The binder, a nanobody, covered a largely helical surface of a DUF2508 domain-containing protein from Proteinivoraceae, where alanines and tyrosines lay among charged side chains. All structures and binding outcomes described here were predicted in silico, and none was measured.

Target sequence: MLDKITNILIKIKNYFENEQPIISEQSKSIMELVEEAKREWLAAKEYFENVSDPDLIDYAIHSIKATEKRYNYLLKKVKQMNLEEIK

Starting nanobody sequence: QVQLVESGGGSVQAGGSLRLSCAASGQTSSIDAVGWFRQAPGKEREGVAALIIRLGFMYYADSVKGRFTVSLDNAKNTVYLQMNSLKPEDTALYYCAAARSFTSSGLKASNYDYWGQGTQVTVSA

A model of the two together, with the target as the first chain:
Amino acid sequence: MLDKITNILIKIKNYFENEQPIISEQSKSIMELVEEAKREWLAAKEYFENVSDPDLIDYAIHSIKATEKRYNYLLKKVKQMNLEEIK
Amino acid sequence: QVQLVESGGGSVQAGGSLRLSCAASGQTSSIDAVGWFRQAPGKEREGVAALIIRLGFMYYADSVKGRFTVSLDNAKNTVYLQMNSLKPEDTALYYCAAARSFTSSGLKASNYDYWGQGTQVTVSA
């Protein structure tokens, strides 16, 4: 009984403190995010070459830009973390 | 683990339509991409359609562009392949596949971790 109430309170706390829902996947490391961002950028480039629906061409072009910016942002964060370690 | 079960195959005359379904069960929240592949007798398995779930990117083989549509119903954990204007050349065993991590080669079979057992599609002239 007490353990059940504690579990409910933990789920409620996690819901309010996280932008991700309680059923979210495990948190990813910065290096995993970098690799994911690279895969997404490469996938967006291939998608542009494969897109058949002309109404989606603009989406494809903007997807390349958005995914590239996220990848570059994450690389910048890693470089910043490395520079903070070097003193 | 993820299990995939295809259904909806059958026989149809050229010009007809079929909709394939692929029911997914298990740890489906870890899946990044889904795809449809086909293999005709004496031929190598080829990618037909793929969907990168997070990005909404849909990929099609040139031979099926404009005729086939891949889609996903997350609420039902079901992947669909709508096949229109079918040709005898579309006759094959069709496989559903899922990947935990996608690559830019969404139609390449080696990128897929989980496979169904296949459903037969036969298109008569």

Residues were numbered sequentially along each chain, without an antibody numbering scheme. In the starting design, CDR2 residues Arg54, Leu55, Phe57 and Tyr59 spanned the target from Glu40 to Asn50, while CDR3 residues Phe102, Ser104 and Ser105 lay along the target between Arg39 and Glu46. Each chain had its own Tyr59. All substitutions were made in the binder, and each design was built on and compared with the reference, the best design up to that point, initially the starting sequence.

If Phe57Glu/Tyr59Ala was introduced, binding was predicted to be far poorer. Phe57 had covered the target's Ala43, Ala44, Tyr47, Tyr59 and Ser63, and the binder's Tyr59 had rested against target Glu46, Tyr47 and Asn50. The variant could not be placed reliably. Putting a charge on a mostly nonpolar patch and removing the neighbouring ring were both plausible causes.

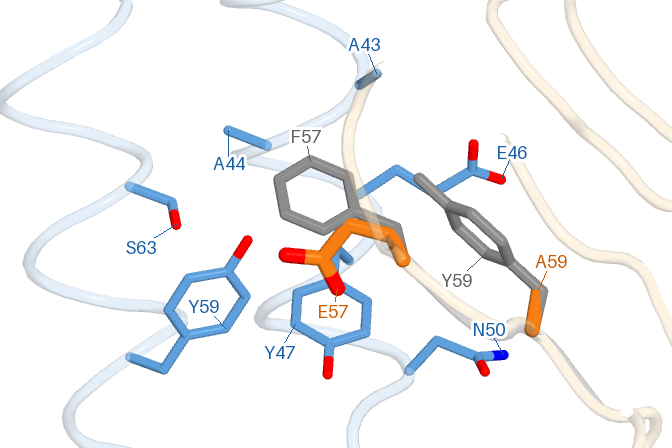
Phe57Glu/Tyr59Ala overlaid on the earlier pose near target Ala43, Tyr47 and Asn50, with old side chains gray, new ones orange and target residues blue. Each close-up shows one of several predicted models, with close polar atoms joined by dashes; the text goes by what most predictions agree on, which may be fewer bonds.

Once Tyr59Phe was made, the binder was expected to grip the target more tightly, and this design became the reference. The ring still lay against target Glu46, Tyr47 and Asn50 but gave up its hydrogen bond to the Ala43 backbone, while binder Ser104 lost contact with Glu46. The hydroxyl thus seemed dispensable, although the contacts did not explain the gain.

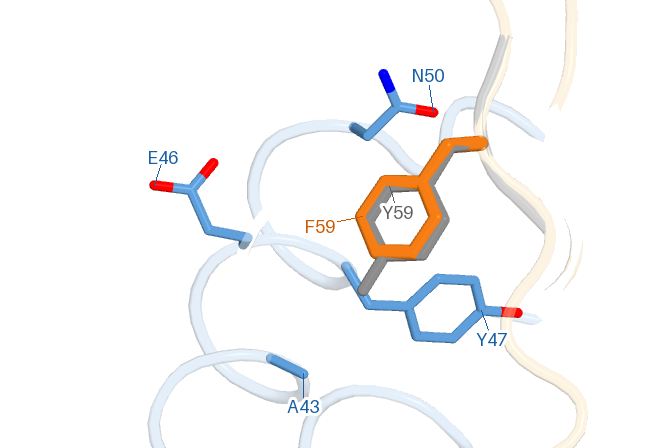
Tyr59Phe beside target Ala43, Glu46, Tyr47 and Asn50, with the old binder overlaid on the new pose.

Taken together, Arg54Lys/Leu55Phe/Phe57Trp appeared to favor binding in the model, and all three were carried forward. The pose shifted. Lys54 kept the salt bridge to target Glu40 and also lay against that residue, though it remained near the like-charged Arg70. Phe55 preserved the leucine's contact with Glu40 and backbone hydrogen bond to target Tyr59. Trp57 covered the same patch as the phenylalanine and added a hydrogen bond to that tyrosine. A broad indole with a donor NH may have suited this site, but its share of the gain was not isolated.

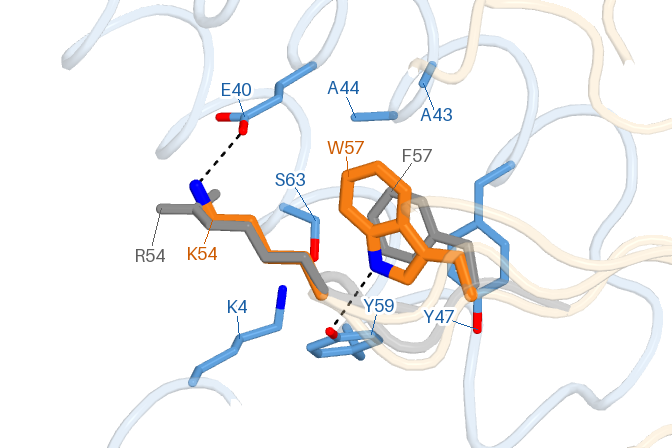
Phe57Trp and Arg54Lys near target Glu40, Ala43, Tyr47 and Tyr59, with the old binder overlaid on the new pose.

For the Phe59Trp/Phe102Leu variant, expected binding was far weaker than the reference's. Trp59 still met target Glu46, Tyr47 and Asn50, and Leu102 retained the backbone hydrogen bond to Arg39 and contacts with Glu40 and Ala43. Framework Lys65 lost contact with target Asn50, while Ser105 gained a backbone hydrogen bond to Glu46. These modest changes did not account for so large a decline.

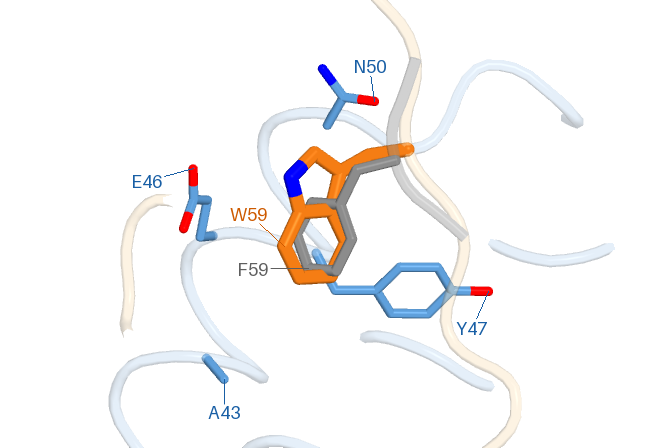
Phe59Trp beside target Ala43, Glu46, Tyr47 and Asn50.

With Trp57Ala, binding was likely to be far poorer, and no dependable complex was predicted. A methyl group could neither span the target surface from Ala43 to Ser63 nor hydrogen-bond to target Tyr59. As a lone substitution, it pointed to Trp57 as an anchor.

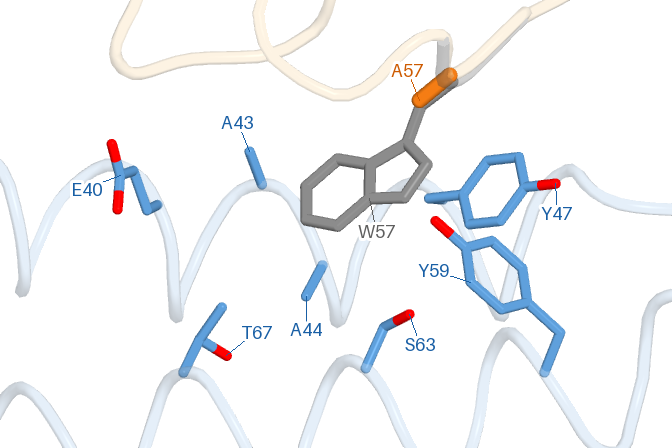
Trp57Ala overlaid on the earlier pose near target Ala43, Ala44, Tyr47, Tyr59 and Ser63.

After Phe55Ser/Ser104Thr/Leu107Ser, the modelled grip was much looser than the reference's. The pose moved, and Ser55 only grazed target Tyr59, without the former backbone hydrogen bond or contact with Glu40. Thr104 stayed against target Leu42, while position 107 lost its faint contact with Asn50. Removal of the ring at 55 seemed the likeliest cause, though the other substitutions could have contributed.

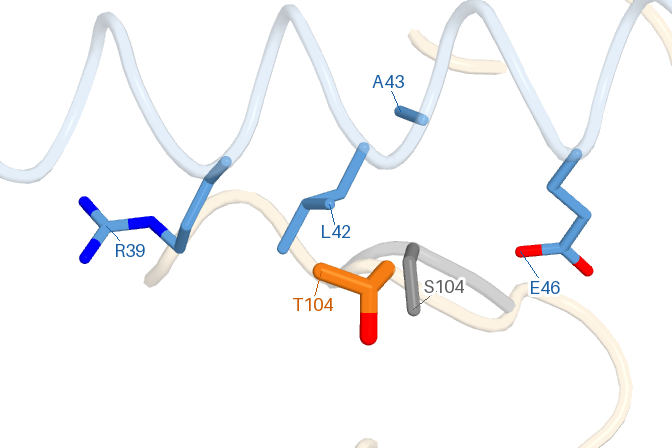
Ser104Thr near target Arg39, Leu42, Ala43 and Glu46.

Taken on its own, Ile52Phe appeared roughly binding-neutral in the prediction and was not retained. Whereas this CDR2 isoleucine had just reached target Ala43, the phenylalanine lay against both Ala43 and Glu40. However, binder Phe102 lost its backbone hydrogen bond to target Arg39, which may have offset the added packing.

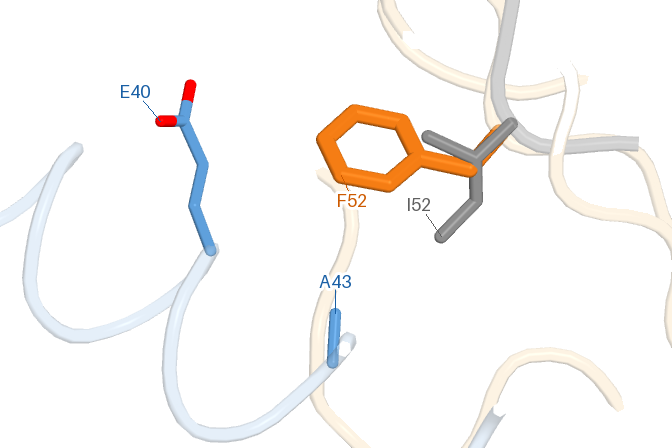
Ile52Phe beside target Glu40 and Ala43.

The Phe55Leu/Phe102Trp variant was expected to bind far more weakly than the reference. Leu55 merely brushed target Tyr59 and no longer reached Glu40. Trp102 kept its backbone hydrogen bond to Arg39 and contact with Ala43, but also left Glu40. Packing around this glutamate may therefore have mattered. Leucine at 55 had made its contacts in the starting design, so its fit apparently depended on its neighbours.

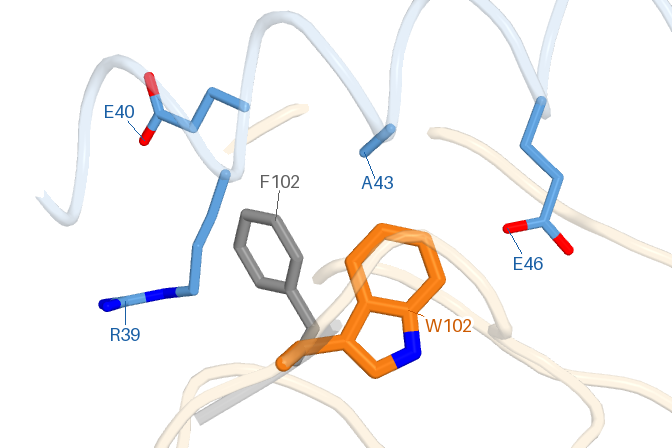
Phe102Trp near target Arg39, Glu40, Ala43 and Glu46.

If Ser29Leu/Trp57Leu/Ser104His was made, predicted binding became far poorer, with no trustworthy placement of the binder. Ser29 in CDR1 had made no persistent contact, and Ser104 had touched target Leu42. Loss of the indole over the target's alanines and tyrosines was the chief suspect, given the Trp57Ala result, but was not tested alone here.

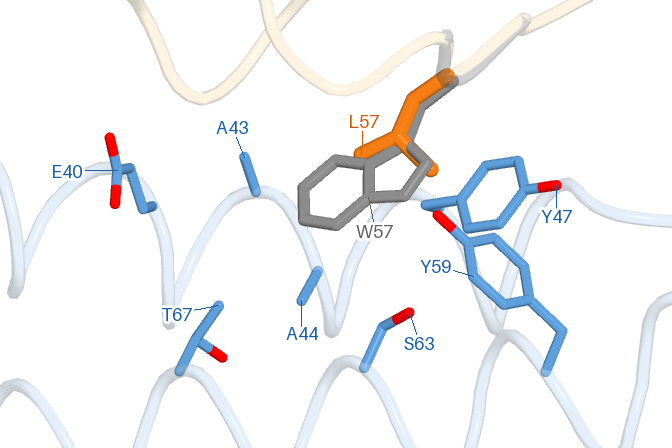
Trp57Leu overlaid on the earlier pose near target Ala43, Ala44, Tyr47 and Tyr59.

Once Ile53Asp/Phe102Asp was introduced, the binder was predicted to hold the target more loosely. In a shifted pose, the previously unengaged position 53 formed a salt bridge with target Lys11. Asp102 kept the backbone hydrogen bond to Arg39, but lost contact with Ala43 and brought a negative charge close to Glu40. Repulsion and lost nonpolar contact may have outweighed the new ion pair.

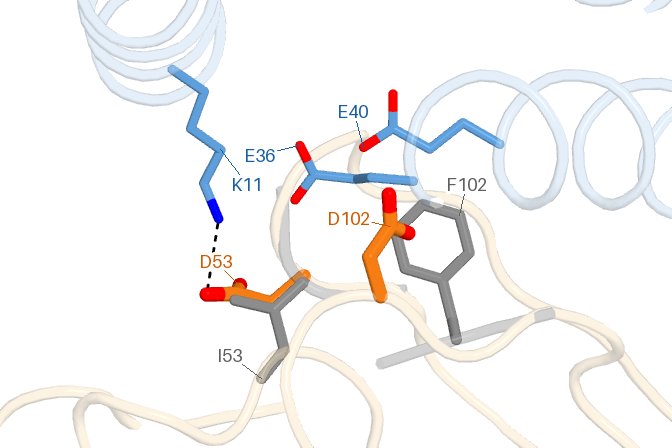
Phe102Asp and Ile53Asp with target Lys11, Glu36 and Glu40, the old binder overlaid on the new pose.

By itself, Ser104Arg appeared to leave predicted binding about unchanged, and the reference stood. The longer side chain exchanged contact with target Leu42 for contact with Glu46, without forming a salt bridge, and binder Lys54 was no longer close to target Arg70. Bringing a positive residue near a glutamate evidently did not guarantee a gain.

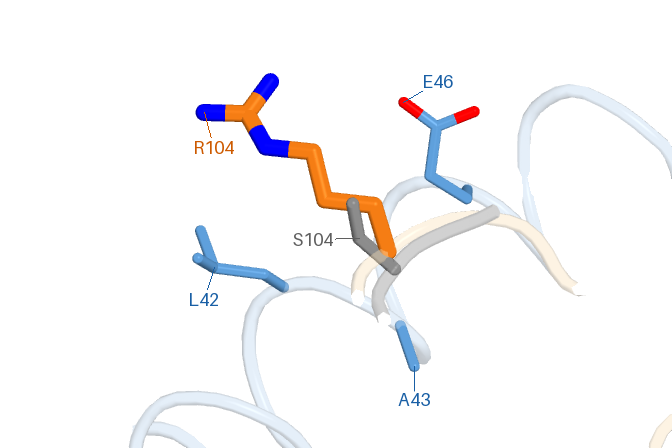
Ser104Arg near target Leu42, Ala43 and Glu46.

For Phe55Ser/Phe59Arg, expected binding was far weaker than the reference's, and the binder's position became uncertain. The design removed one ring from target Glu40 and another from Glu46, Tyr47 and Asn50. Arginine could in principle have paired with nearby glutamates, but any such attraction seemed unable to replace the lost packing.

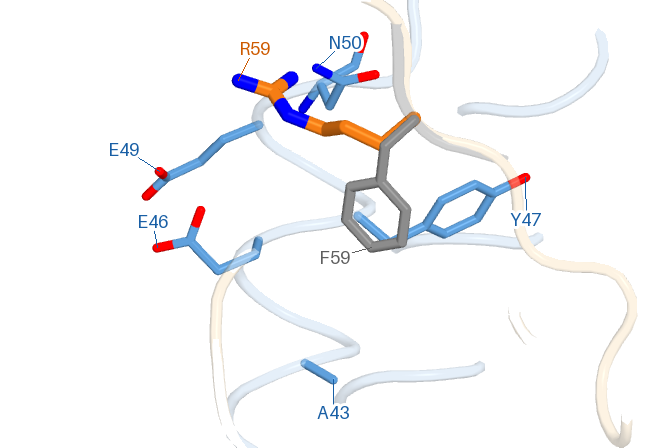
Phe59Arg overlaid on the earlier pose near target Glu46, Tyr47, Glu49 and Asn50.

With Phe55Tyr/Trp57Met/Ser104Asn, binding was likely to be much poorer, and the model again found no credible arrangement. The substitutions added a hydroxyl to the ring beside target Glu40 and altered the residue against Leu42. Methionine, though hydrophobic, lacked the flat face and NH that Trp57 had presented to the target's tyrosines, making it a likely but unconfirmed cause.

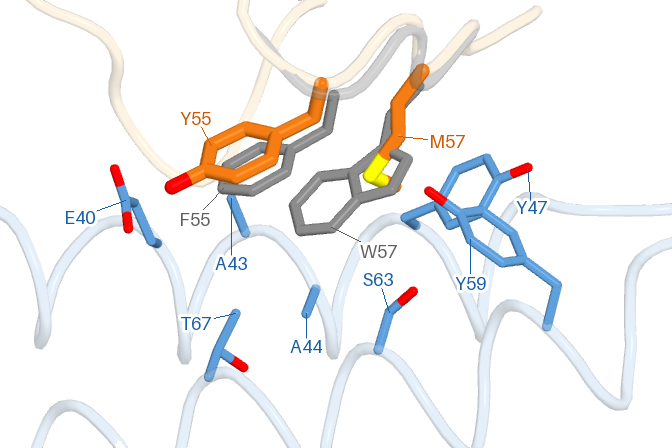
Trp57Met and Phe55Tyr overlaid on the earlier pose near target Glu40, Ala43, Tyr47 and Tyr59.

Once Phe59Tyr was made, the binder was expected to grip about as tightly as the reference, which kept its phenylalanine. This reversion restored the hydrogen bond to the target's Ala43 backbone and preserved contacts with Glu46, Tyr47 and Asn50. The earlier advantage of phenylalanine thus seemed to depend on context, and in neither background did the hydroxyl bring a clear benefit.

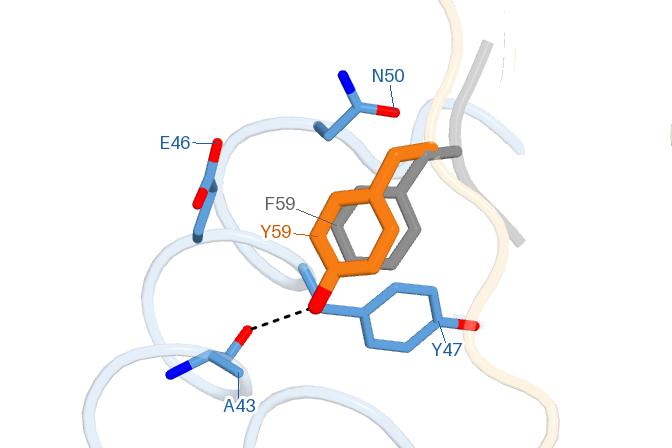
Phe59Tyr beside target Ala43, Glu46, Tyr47 and Asn50.

As a pair, Ser101Gln/Thr103Pro appeared to favor binding in the prediction and gave the new reference. Gln101 lay against target Arg39, which the serine had only skimmed, while Pro103 lightly touched Arg39 as well as Ala43. Binder Ser104 gained contact with Arg39 and a main-chain hydrogen bond to the Ala43 backbone, although Asp32 in CDR1 now approached the like-charged target Glu36. Glutamine's reach and proline's rigidity may have seated CDR3 better, but their effects could not be separated.

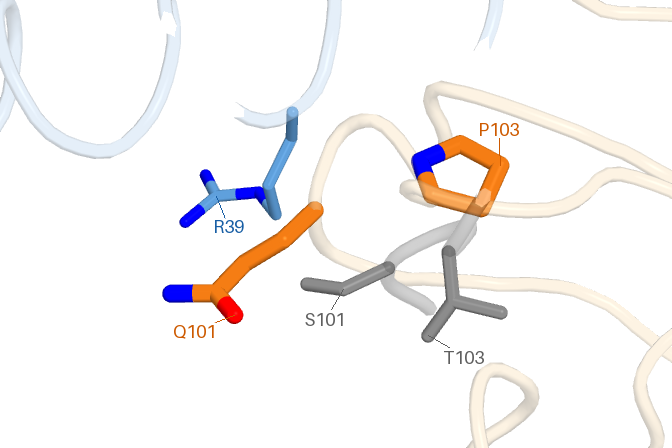
Thr103Pro and Ser101Gln beside target Arg39.

For the Lys54Arg variant, predicted binding was on par with the reference's, and lysine was kept. Arginine formed salt bridges with target Glu36 as well as Glu40 and was no longer close to Arg70, but binder Phe102 lost contact with Ala43. Either cation seemed adequate here, despite arginine's more attractive pairing.

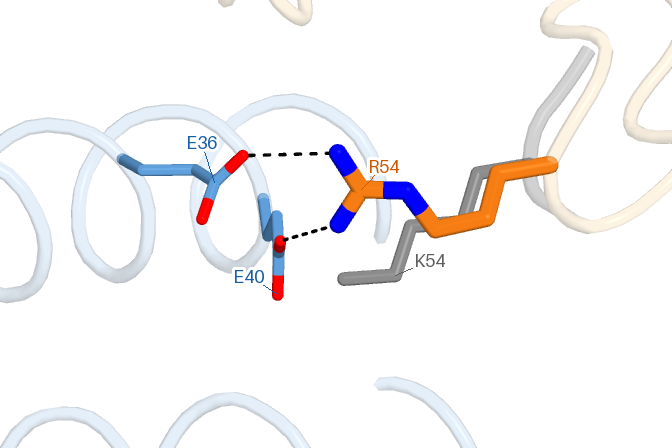
Lys54Arg with target Glu36 and Glu40.

If Trp57Ile was made, binding was predicted to be far poorer, and the complex could not be modelled with confidence. The branched side chain offered neither the indole's breadth over target Ala43, Ala44 and Tyr47 nor its hydrogen bond to target Tyr59. This isolated substitution suggested that hydrophobicity alone was insufficient.

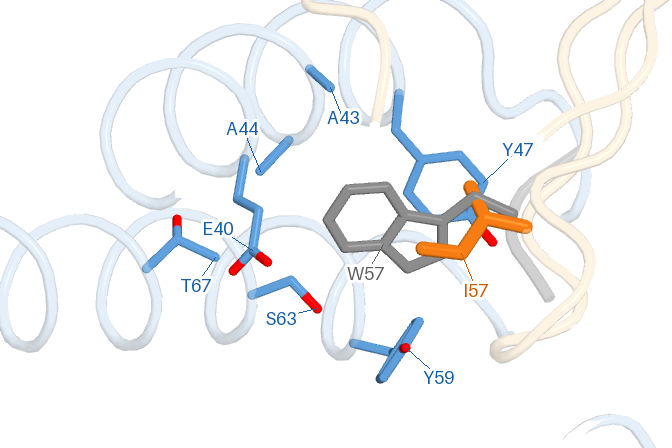
Trp57Ile overlaid on the earlier pose near target Ala43, Ala44, Tyr47 and Tyr59.

After Phe102Trp/Ser105Lys, the modelled grip was looser than the reference's. Trp102 retained contact with target Ala43 but lost Glu40 and Arg39, including the backbone hydrogen bond. Lys105 only grazed target Glu46, to which the serine had been hydrogen-bonded. Binder Ser104 also left Arg39, and Lys65 left Asn50. The bulkier residues may have displaced CDR3, despite lysine's complementary charge.

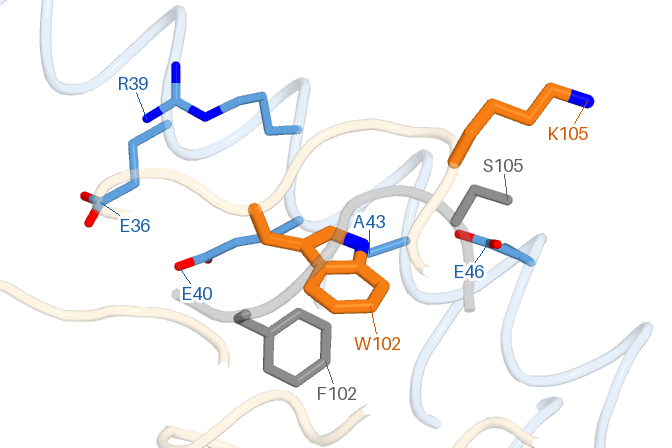
Phe102Trp and Ser105Lys near target Arg39, Glu40, Ala43 and Glu46.

The best design overall therefore carried Arg54Lys/Leu55Phe/Phe57Trp/Tyr59Phe/Ser101Gln/Thr103Pro. Its interface was modelled with confidence, and it was predicted to bind far better than the starting nanobody.

Final nanobody sequence: QVQLVESGGGSVQAGGSLRLSCAASGQTSSIDAVGWFRQAPGKEREGVAALIIKFGWMFYADSVKGRFTVSLDNAKNTVYLQMNSLKPEDTALYYCAAARQFPSSGLKASNYDYWGQGTQVTVSA

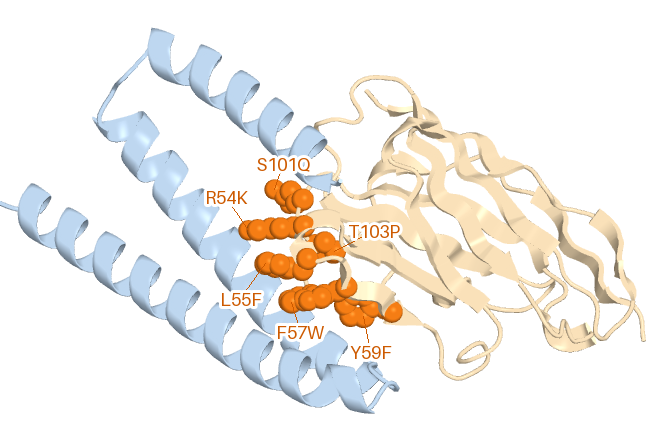
The whole final complex, with the target pale blue, the binder pale orange and side chains differing from the start shown as orange spheres.

Against this target, the predictions favored an aromatic CDR2 face. Its clearest requirement was a broad ring at binder position 57, with tryptophan covering target Ala43, Ala44, Tyr47, Tyr59 and Ser63. Alongside it they favored phenylalanine or tyrosine at 59 against target Glu46, Tyr47 and Asn50, and phenylalanine at 55 with lysine or arginine at 54 against Glu40. In CDR3, they favored Gln101 and Pro103 together, Phe102 over target Arg39, Glu40 and Ala43, and a small hydrogen-bonding serine at 105 beside Glu46, with framework Tyr60 and Lys65 holding Asn50. The changes to avoid were nonaromatic residues at 57 and, less certainly because they were tested only in combination, a smaller residue at 55, a nonaromatic one or tryptophan at 59, and any replacement tried for Phe102. Extra salt bridges and hydrogen bonds did not reliably improve predicted binding, which seemed to depend more on keeping these rings seated against the target.